Researcher: The target is the N-terminal domain of the Rho termination factor from Clostridiaceae: MTNDEIYKRIIVMTSVKGAIAYIKTCDIKKSDLSKLCKRYNINIVEGKATKEEIIDRFVKETLGVKLRKKAINKYNTK

The starting design is an antibody Fv: VH: EVQLVESGGGLVQPGGSLRLSCAASGFTFSDFNMNWVRQAPGKGLEWVGEIYSKMDFSTTHYAESVKGRFTISRDDSKNSLYLQMNSLKTEDTAVYYCARIPSSDVSRLGDDYLTDPWGQGTTVTVSS VL: DIVMTQTPLSLSVTPGQPASISCKSSQSLVLLYGRDALNWVLQKPGQSPQRLIYEASNRDSGVPDRFSGSGSGTDFTLKISRVEAEDVGVYYCMQDYSPYTFGQGTKLEIK

Predicted starting complex, target first:
Amino acid sequence: MTNDEIYKRIIVMTSVKGAIAYIKTCDIKKSDLSKLCKRYNINIVEGKATKEEIIDRFVKETLGVKLRKKAINKYNTK
Amino acid sequence: EVQLVESGGGLVQPGGSLRLSCAASGFTFSDFNMNWVRQAPGKGLEWVGEIYSKMDFSTTHYAESVKGRFTISRDDSKNSLYLQMNSLKTEDTAVYYCARIPSSDVSRLGDDYLTDPWGQGTTVTVSS
Amino acid sequence: DIVMTQTPLSLSVTPGQPASISCKSSQSLVLLYGRDALNWVLQKPGQSPQRLIYEASNRDSGVPDRFSGSGSGTDFTLKISRVEAEDVGVYYCMQDYSPYTFGQGTKLEIK
Repeated sequence: MTNDEIYKRIIVMTSVKGAIAYIKTCDIKKSDLSKLCKRYNINIVEGKATKEEIIDRFVKETLGVKLRKKAINKYNTK
Repeated sequence: EVQLVESGGGLVQPGGSLRLSCAASGFTFSDFNMNWVRQAPGKGLEWVGEIYSKMDFSTTHYAESVKGRFTISRDDSKNSLYLQMNSLKTEDTAVYYCARIPSSDVSRLGDDYLTDPWGQGTTVTVSS
Repeated sequence: DIVMTQTPLSLSVTPGQPASISCKSSQSLVLLYGRDALNWVLQKPGQSPQRLIYEASNRDSGVPDRFSGSGSGTDFTLKISRVEAEDVGVYYCMQDYSPYTFGQGTKLEIK
């Protein structure tokens, strides 16, 4: 699975925990996760973080931000 | 009214297998994450695993104590949740609950999405 | 796994008196936007569990206002301002930060 395919799949999900669990089932290398973080302007020191920490940060700063913004907008549009 | 009804419990020998079912009604089953939680006799609650909604690709996640031995699945057309238990051990003896547990990482604005219905439980006994 | 530690494990209370239960997590439960992924669950005798409190301090629908949750990060408290006979049962804290774990439970009894 390519890096772009992983992002495209997780960004349509409805749960941060679900997306973290999903990426853990993917055959993705720590170096590929670091490239994803760089592409989306997420600052990670690869040598200082575990694969799990990188997954967590990536999902929270992509899908997590999207879901939080969606929730705030739904609350405020009434 | 929301209902969850577990079935399939029974007596099984160590090393055996058992399949639990949970019939759901009163809500759009495919929209929700579903959980299995167990309670050994005289003990506290222990989360077993979760299967995510159809939108989240029905992704599964398991407690370490059951990973590799238990498999959660769902059939959205039958409003049913399943727990396949293999390589059973005596420490798997418990009442098993099916539950719809809302998660803090999903925001919803309906009272229906804030409730956490649990079934009545089904008993699994693993004994020689 | 995130370890949840409850104190006390058993509590005997005179009706009308307050009760307090502490829950500590092995790591912070603070979610990305400041909410705490901490729940309180009650299991009454012979019944299935039911949630009372979500996100540390929000009462579920139908839960009496004598129940209140507080705390943040790693330290959380459930308080019952005036214990009633129907409050007997086992109280669990449960984290839903990653993915779910329960405390050992606190058995509340009337003396």

How does it sit?

Modeller: The structures and binding effects here are all computed predictions, not experimental measurements. Numbering is sequential along each chain.

In heavy-chain CDR-H2, Tyr52 lies against target Ser15, Lys17 and Gly18, while Met55, Asp56, Phe57 and Thr59 cover a patch around target Met13, Thr14 and Tyr22. CDR-H3 hydrogen-bonds to target Ser15 and Lys17 and reaches Lys74. Light-chain Tyr33 rests on target Arg68.

Researcher: What happens with heavy-chain F57D and T59W?

Modeller: Phe57 lies against target Arg9, Met13 and Tyr22, and Thr59 against target Ala21 and Tyr22. The modelled interaction gets much weaker. No reliable pose emerges, but a carboxylate may suit this largely nonpolar patch poorly, and tryptophan may crowd it.

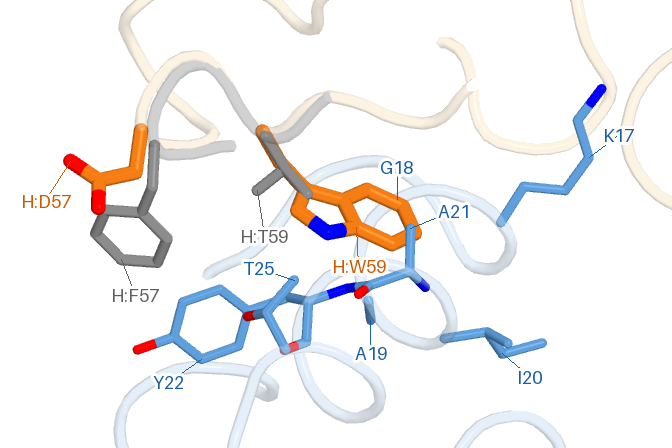
Heavy-chain F57D and T59W overlaid on the earlier pose near target Ala21 and Tyr22, with old side chains gray, new ones orange and target residues blue. Here and below, any dashes link polar atoms that lie close in one sampled model; some don't hold up in repeat predictions, and the text doesn't count them.

Researcher: And heavy-chain F57M with light-chain P99Y?

Modeller: Phe57 covers that same patch, while Pro99 only grazes target Lys17. This design is a poorer predicted binder, with uncertain placement. Methionine keeps the hydrophobic character and tyrosine adds considerable bulk, but their effects cannot be separated.

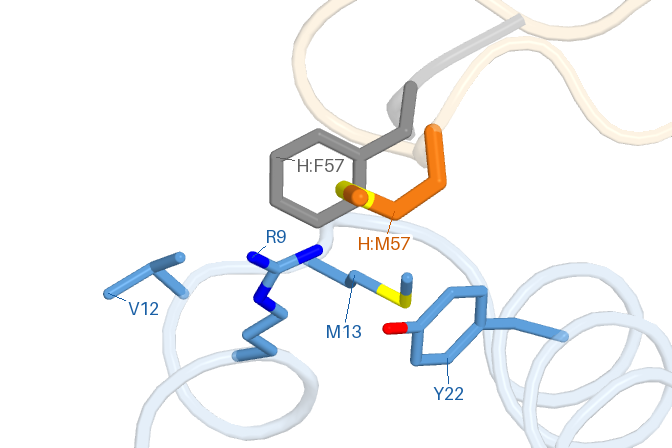
Heavy-chain F57M beside target Arg9, Met13 and Tyr22.

Researcher: What about heavy-chain D56R and S107E with light-chain Y33R?

Modeller: Asp56 sits against target Met13 and hydrogen-bonds to the backbone and side chain of target Thr14. Ser107 has no steady contact, and Tyr33 meets target Arg68. The predicted loss is large. The new contacts are unclear, though arginine probably cannot reproduce the short aspartate's bonds, and another arginine may be repelled by target Arg68.

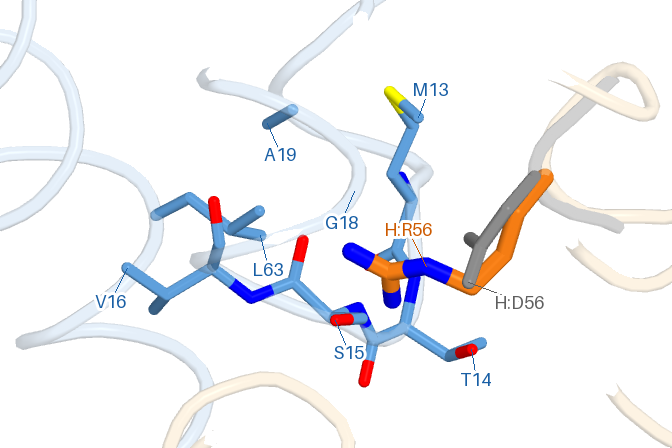
Heavy-chain D56R overlaid on the earlier pose near target Met13 and Thr14.

Researcher: How does heavy-chain F57P fare alone?

Modeller: It removes the ring lying on target Arg9, Met13 and Tyr22, and is predicted to impair binding severely. There is no dependable pose. Proline restricts the backbone and lacks an amide hydrogen, so it may distort CDR-H2.

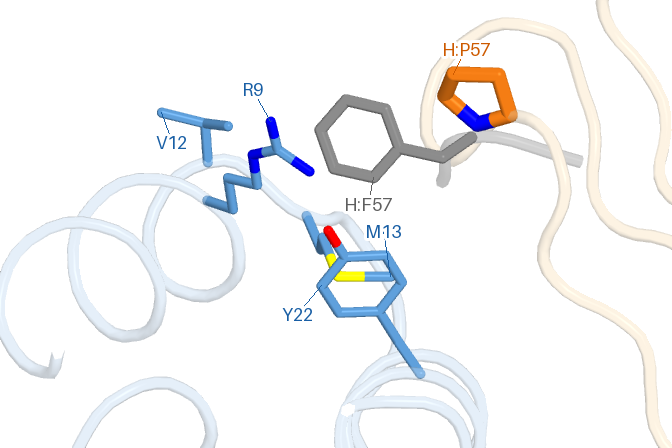
Heavy-chain F57P overlaid on the earlier pose near target Arg9, Met13 and Tyr22.

Researcher: Suppose the heavy chain takes M55V, F57E and S103Q.

Modeller: Met55 rests on target Thr14, Phe57 covers target Met13 and its neighbours, and Ser103 hydrogen-bonds to target Lys17. Together the mutations are predicted to be harmful. The geometry is unresolved; an acid at heavy-chain position 57 is again a suspect, but either accompanying change could be responsible.

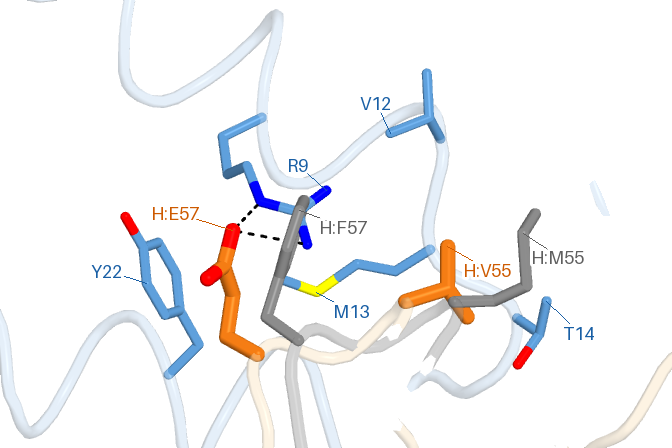
Heavy-chain F57E and M55V near target Met13, Thr14 and Tyr22.

Researcher: What of heavy-chain V106Y with light-chain D96F?

Modeller: Val106 brushes target Thr14 and Ser15, and the Asp96 backbone hydrogen-bonds to target Lys17. The modelled interaction weakens, and the design has no settled placement. The added rings may crowd the site, or removing an acid near that lysine may be costly.

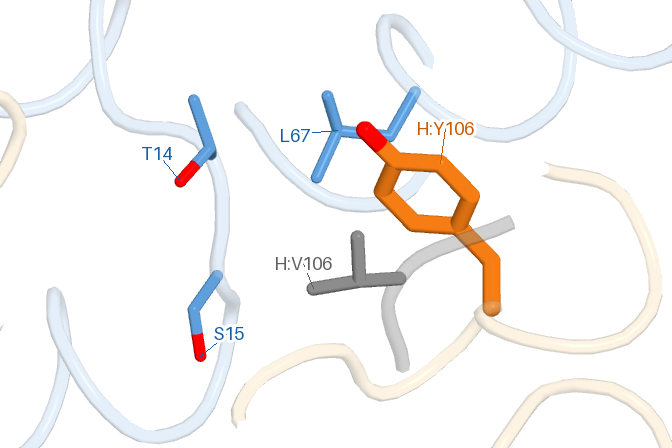
Heavy-chain V106Y beside target Thr14, Ser15 and Leu67.

Researcher: And heavy-chain M55Q alone?

Modeller: Met55 lies against target Thr14. The mutation is predicted to improve binding, and this design becomes the running best. Gln55 keeps the same contact, so that alone does not explain the gain. A similarly long side chain with a polar tip may better suit this target loop.

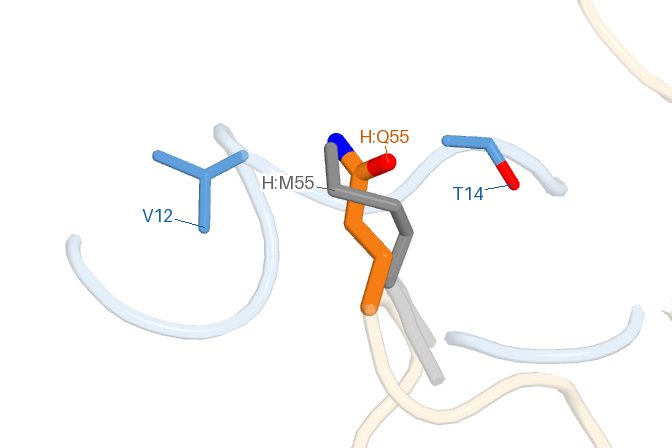
Heavy-chain M55Q beside target Val12 and Thr14.

Researcher: From there, what do heavy-chain F57L and light-chain Y33R do?

Modeller: Phe57 still covers its patch. Tyr33 now lies against target Leu67, Arg68, Ala71 and Ile72, hydrogen-bonding to the backbone of target residues 67 to 69. The result is a predicted loss, without a trustworthy pose. Arginine may be a poor substitute for a ring on this basic helix, although the leucine could also contribute.

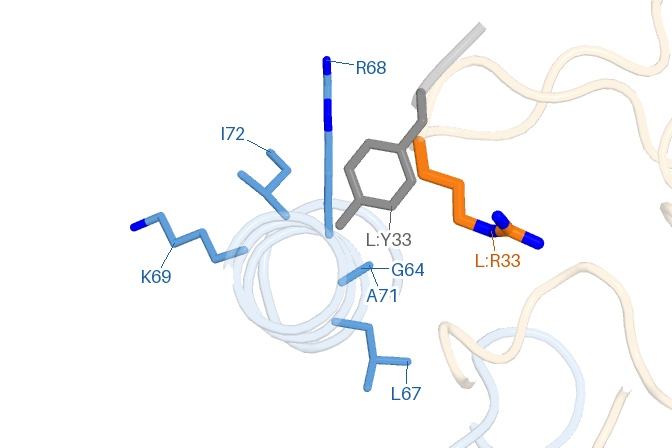
Light-chain Y33R near target Leu67, Arg68, Ala71 and Ile72.

Researcher: What about light-chain Y97Q?

Modeller: In the running best, Tyr97 of CDR-L3 hydrogen-bonds to target Lys60. This single mutation makes a far poorer predicted binder. Its contacts are uncertain, but glutamine may fall short of the lysine, or the ring may be needed to support the loop.

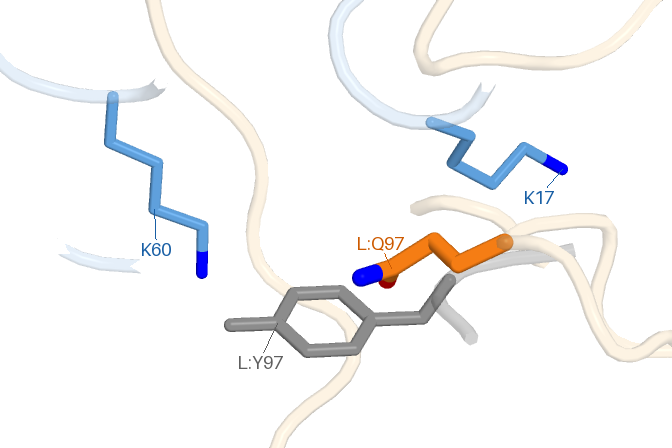
Light-chain Y97Q overlaid on the earlier pose near target Lys17 and Lys60.

Researcher: How about heavy-chain F57K with S107F?

Modeller: Phe57 touches target Arg9, Met13 and Tyr22, while Ser107 now shares a backbone-to-backbone hydrogen bond with target Thr14. The modelled interaction gets stronger, and both mutations join M55Q in the running best.

Lys57 still meets target Met13 and Tyr22, presumably through its hydrocarbon stem. Phe107 keeps the backbone bond and settles against target Leu67, Lys70, Ala71 and Lys74. Nearby, the heavy-chain Gly110 backbone bonds to target Lys74, and heavy-chain Asp112 engages target Lys74 and Tyr75. Some heavy-chain contacts with target Val16, Gly18 and Ala21 disappear. The ring's new packing on the helix plausibly drives the gain, though neither mutation is isolated.

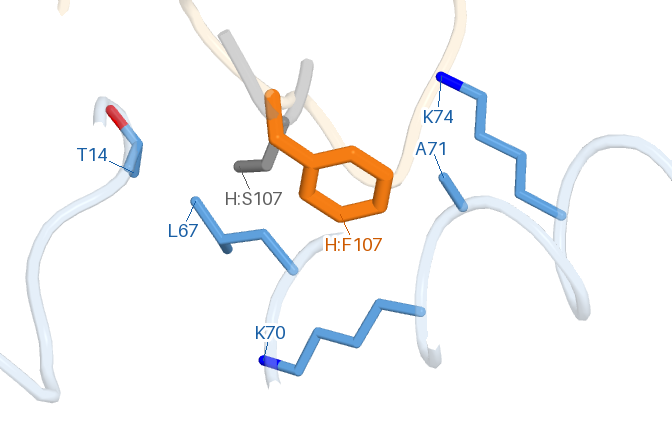
Heavy-chain S107F with target Thr14, Leu67, Lys70, Ala71 and Lys74.

Researcher: What follows from heavy-chain R108T with light-chain Y33F and P99L?

Modeller: The Arg108 backbone hydrogen-bonds to target Lys74, Tyr33 now rests on target Ala71, and Pro99 has no persistent contact. The combination is predicted to be very harmful. With no clear pose, I can only suggest that branched threonine reshapes CDR-H3 or that the tyrosine hydroxyl matters.

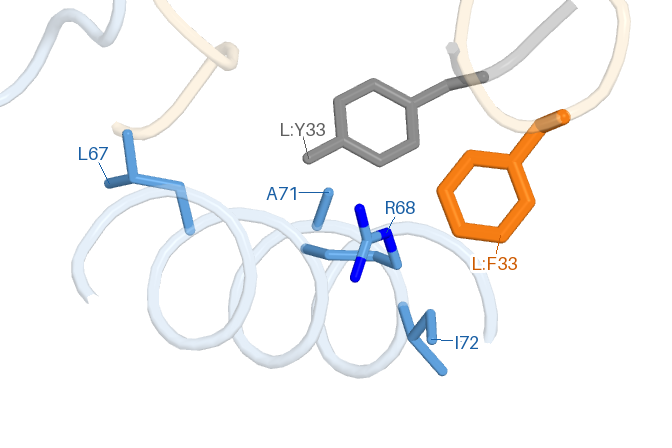
Light-chain Y33F near target Arg68, Ala71 and Ile72.

Researcher: And heavy-chain L109E and G110S with light-chain P99I?

Modeller: Leu109 grazes target Lys74, the Gly110 backbone bonds to that lysine, and Pro99 has no steady partner. This is a predicted gain, and all three mutations enter the running best.

Glu109 forms a salt bridge with target Lys70. Ser110 only brushes target Lys74, and Ile99 just reaches target Lys17, which heavy-chain His61 now contacts. Heavy-chain Asp111 takes over the salt bridge to target Lys74 from heavy-chain Asp112, which also loses its bond to target Tyr75. Better charge pairing with the lysine-rich helix is a likely reason, but no single mutation can be credited.

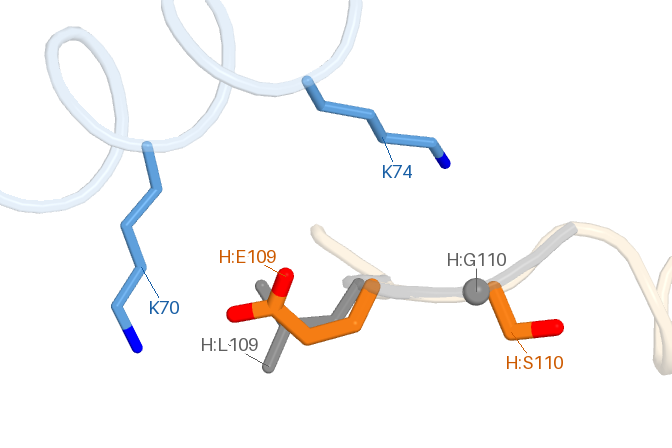
Heavy-chain L109E and G110S beside target Lys70 and Lys74.

Researcher: What does light-chain L32F do?

Modeller: Leu32 lightly touches target Arg68, Ala71 and Ile72. Predicted binding is essentially unchanged, so the running best keeps leucine. Phe32 sits more closely on target Arg68 and Ala71, while light-chain Tyr33 trades target Ile72 and Asn76 for Ala71. The changes may simply cancel.

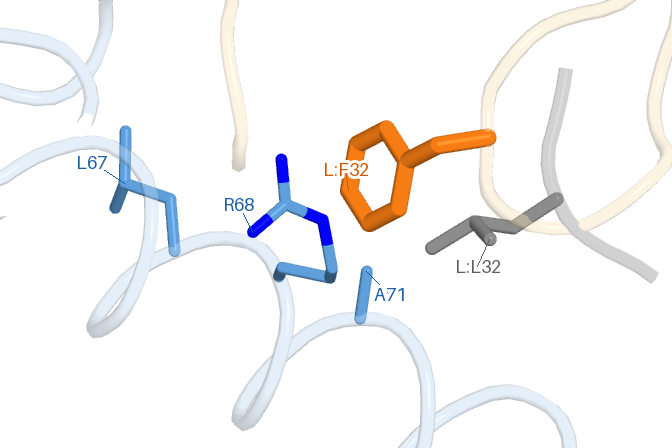
Light-chain L32F near target Arg68 and Ala71, with the old binder overlaid on the new pose.

Researcher: What about heavy-chain F107K with light-chain Y33F?

Modeller: Phe107 links target Thr14 with the helix face from Leu67 to Lys74, and Tyr33 lies against target Ile72, Tyr75 and Asn76. The modelled interaction becomes far weaker, leaving no reliable contacts to inspect. A lysine would bring positive charge between target Lys70 and Lys74, a plausible penalty, though the missing hydroxyl may count too.

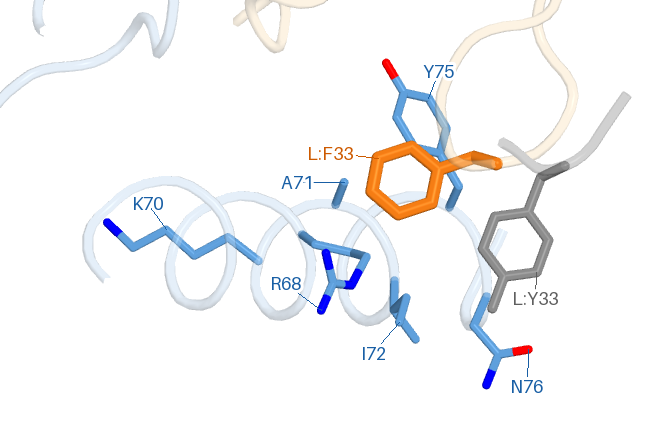
Light-chain Y33F overlaid on the earlier pose near target Ile72, Tyr75 and Asn76.

Researcher: And heavy-chain Y52H with D111Y?

Modeller: Tyr52 covers target Ser15, Lys17 and Gly18 and hydrogen-bonds to that lysine. Asp111 forms salt bridges with target Lys74 and Lys78. The pair is predicted to impair binding greatly. His52 only skims the tyrosine's former partners, Tyr111 scarcely reaches target Lys74, and light-chain Tyr33 leaves target Asn76. Both the smaller ring and the lost charge could loosen the interface.

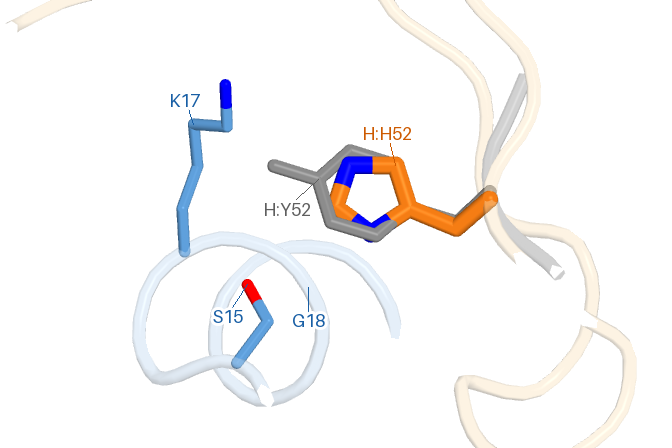
Heavy-chain Y52H beside target Ser15, Lys17 and Gly18.

Researcher: How do heavy-chain D56N, T59S and R108K fare?

Modeller: Asp56 touches target Met13 and bonds to Thr14, Thr59 meets target Ala21 and Tyr22, and the Arg108 backbone bonds to target Lys74. Although each mutation is conservative, the predicted loss is large and the pose uncertain. Asparagine replaces an acceptor oxygen with a donor group, which may upset the bonding, while serine gives up a potentially useful methyl.

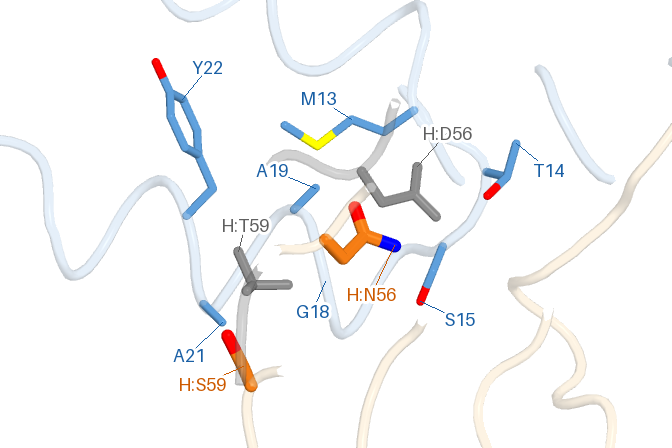
Heavy-chain D56N and T59S near target Met13, Thr14, Ala21 and Tyr22.

Researcher: What if the heavy chain carries Y52W, D56E and S110N?

Modeller: Tyr52 and Asp56 hold the target stretch from Met13 to Gly18, while Ser110 brushes target Lys74. This design is a much poorer predicted binder and cannot be placed confidently. Each side chain grows, so the fit around target Thr14 and Gly18 may be too close to allow extra bulk.

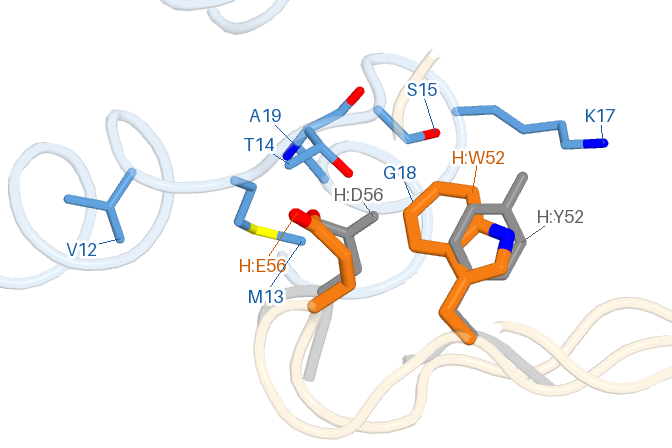
Heavy-chain D56E and Y52W overlaid on the earlier pose near target Thr14, Lys17 and Gly18.

Researcher: And heavy-chain F107I and E109L with light-chain L32F?

Modeller: Phe107 bonds to target Thr14 and lies on the helix, Glu109 pairs with target Lys70, and Leu32 grazes target Arg68, Ala71 and Ile72. The modelled interaction weakens sharply.

Ile107 makes only glancing contact with target Thr14, Leu67 and Lys70, Leu109 has no steady partner, and Phe32 brushes target Gly64 and Arg68. Target Lys17 gains a bond to the light-chain Asp96 backbone but loses its bond to heavy-chain Tyr52 and its contact with heavy-chain His61. Light-chain Tyr33 leaves target Ile72. Since L32F alone is predicted to be harmless, the lost ring and salt bridge are the likelier causes.

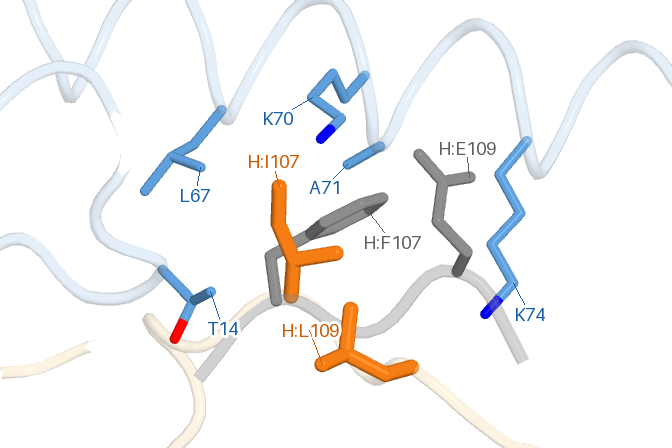
Heavy-chain F107I and E109L near target Thr14, Leu67, Lys70 and Lys74.

Researcher: Which design is best overall?

Modeller: The one carrying heavy-chain M55Q, F57K, S107F, L109E and G110S with light-chain P99I: VH: EVQLVESGGGLVQPGGSLRLSCAASGFTFSDFNMNWVRQAPGKGLEWVGEIYSKQDKSTTHYAESVKGRFTISRDDSKNSLYLQMNSLKTEDTAVYYCARIPSSDVFRESDDYLTDPWGQGTTVTVSS VL: DIVMTQTPLSLSVTPGQPASISCKSSQSLVLLYGRDALNWVLQKPGQSPQRLIYEASNRDSGVPDRFSGSGSGTDFTLKISRVEAEDVGVYYCMQDYSIYTFGQGTKLEIK

It is a far better predicted binder than the start, with moderate confidence in the modelled interface.

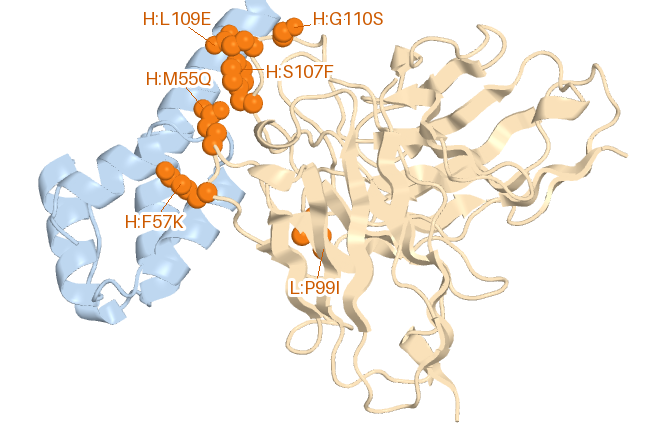
The whole final complex, with the target pale blue, the binder pale orange and side chains that differ from the start as orange spheres.

Researcher: So what does this target want from a binder?

Modeller: The predictions favor a close fit around target Thr14 and Lys17. On the heavy chain, that means Asp56 bonding to target Thr14, Gln55 reaching the backbone of target Val12, and Tyr52, Glu50 and Asp105 surrounding target Lys17. Heavy-chain Lys57 and Thr59 cover target Tyr22, so position 57 need not be aromatic.

On the target helix, they favor an aromatic ring at heavy-chain 107, with acids at heavy-chain 109 and 111 facing target Lys70, Lys74 and nearby Lys78. They also favor keeping light-chain Tyr33 and Tyr97.

The clearest things to avoid are proline at heavy-chain 57 and glutamine at light-chain 97. With less certainty, because the mutations come in combinations, the predictions disfavor acids at heavy-chain 57, positive charge at heavy-chain 107 or light-chain 33, and even close substitutes for heavy-chain Tyr52 and Asp56.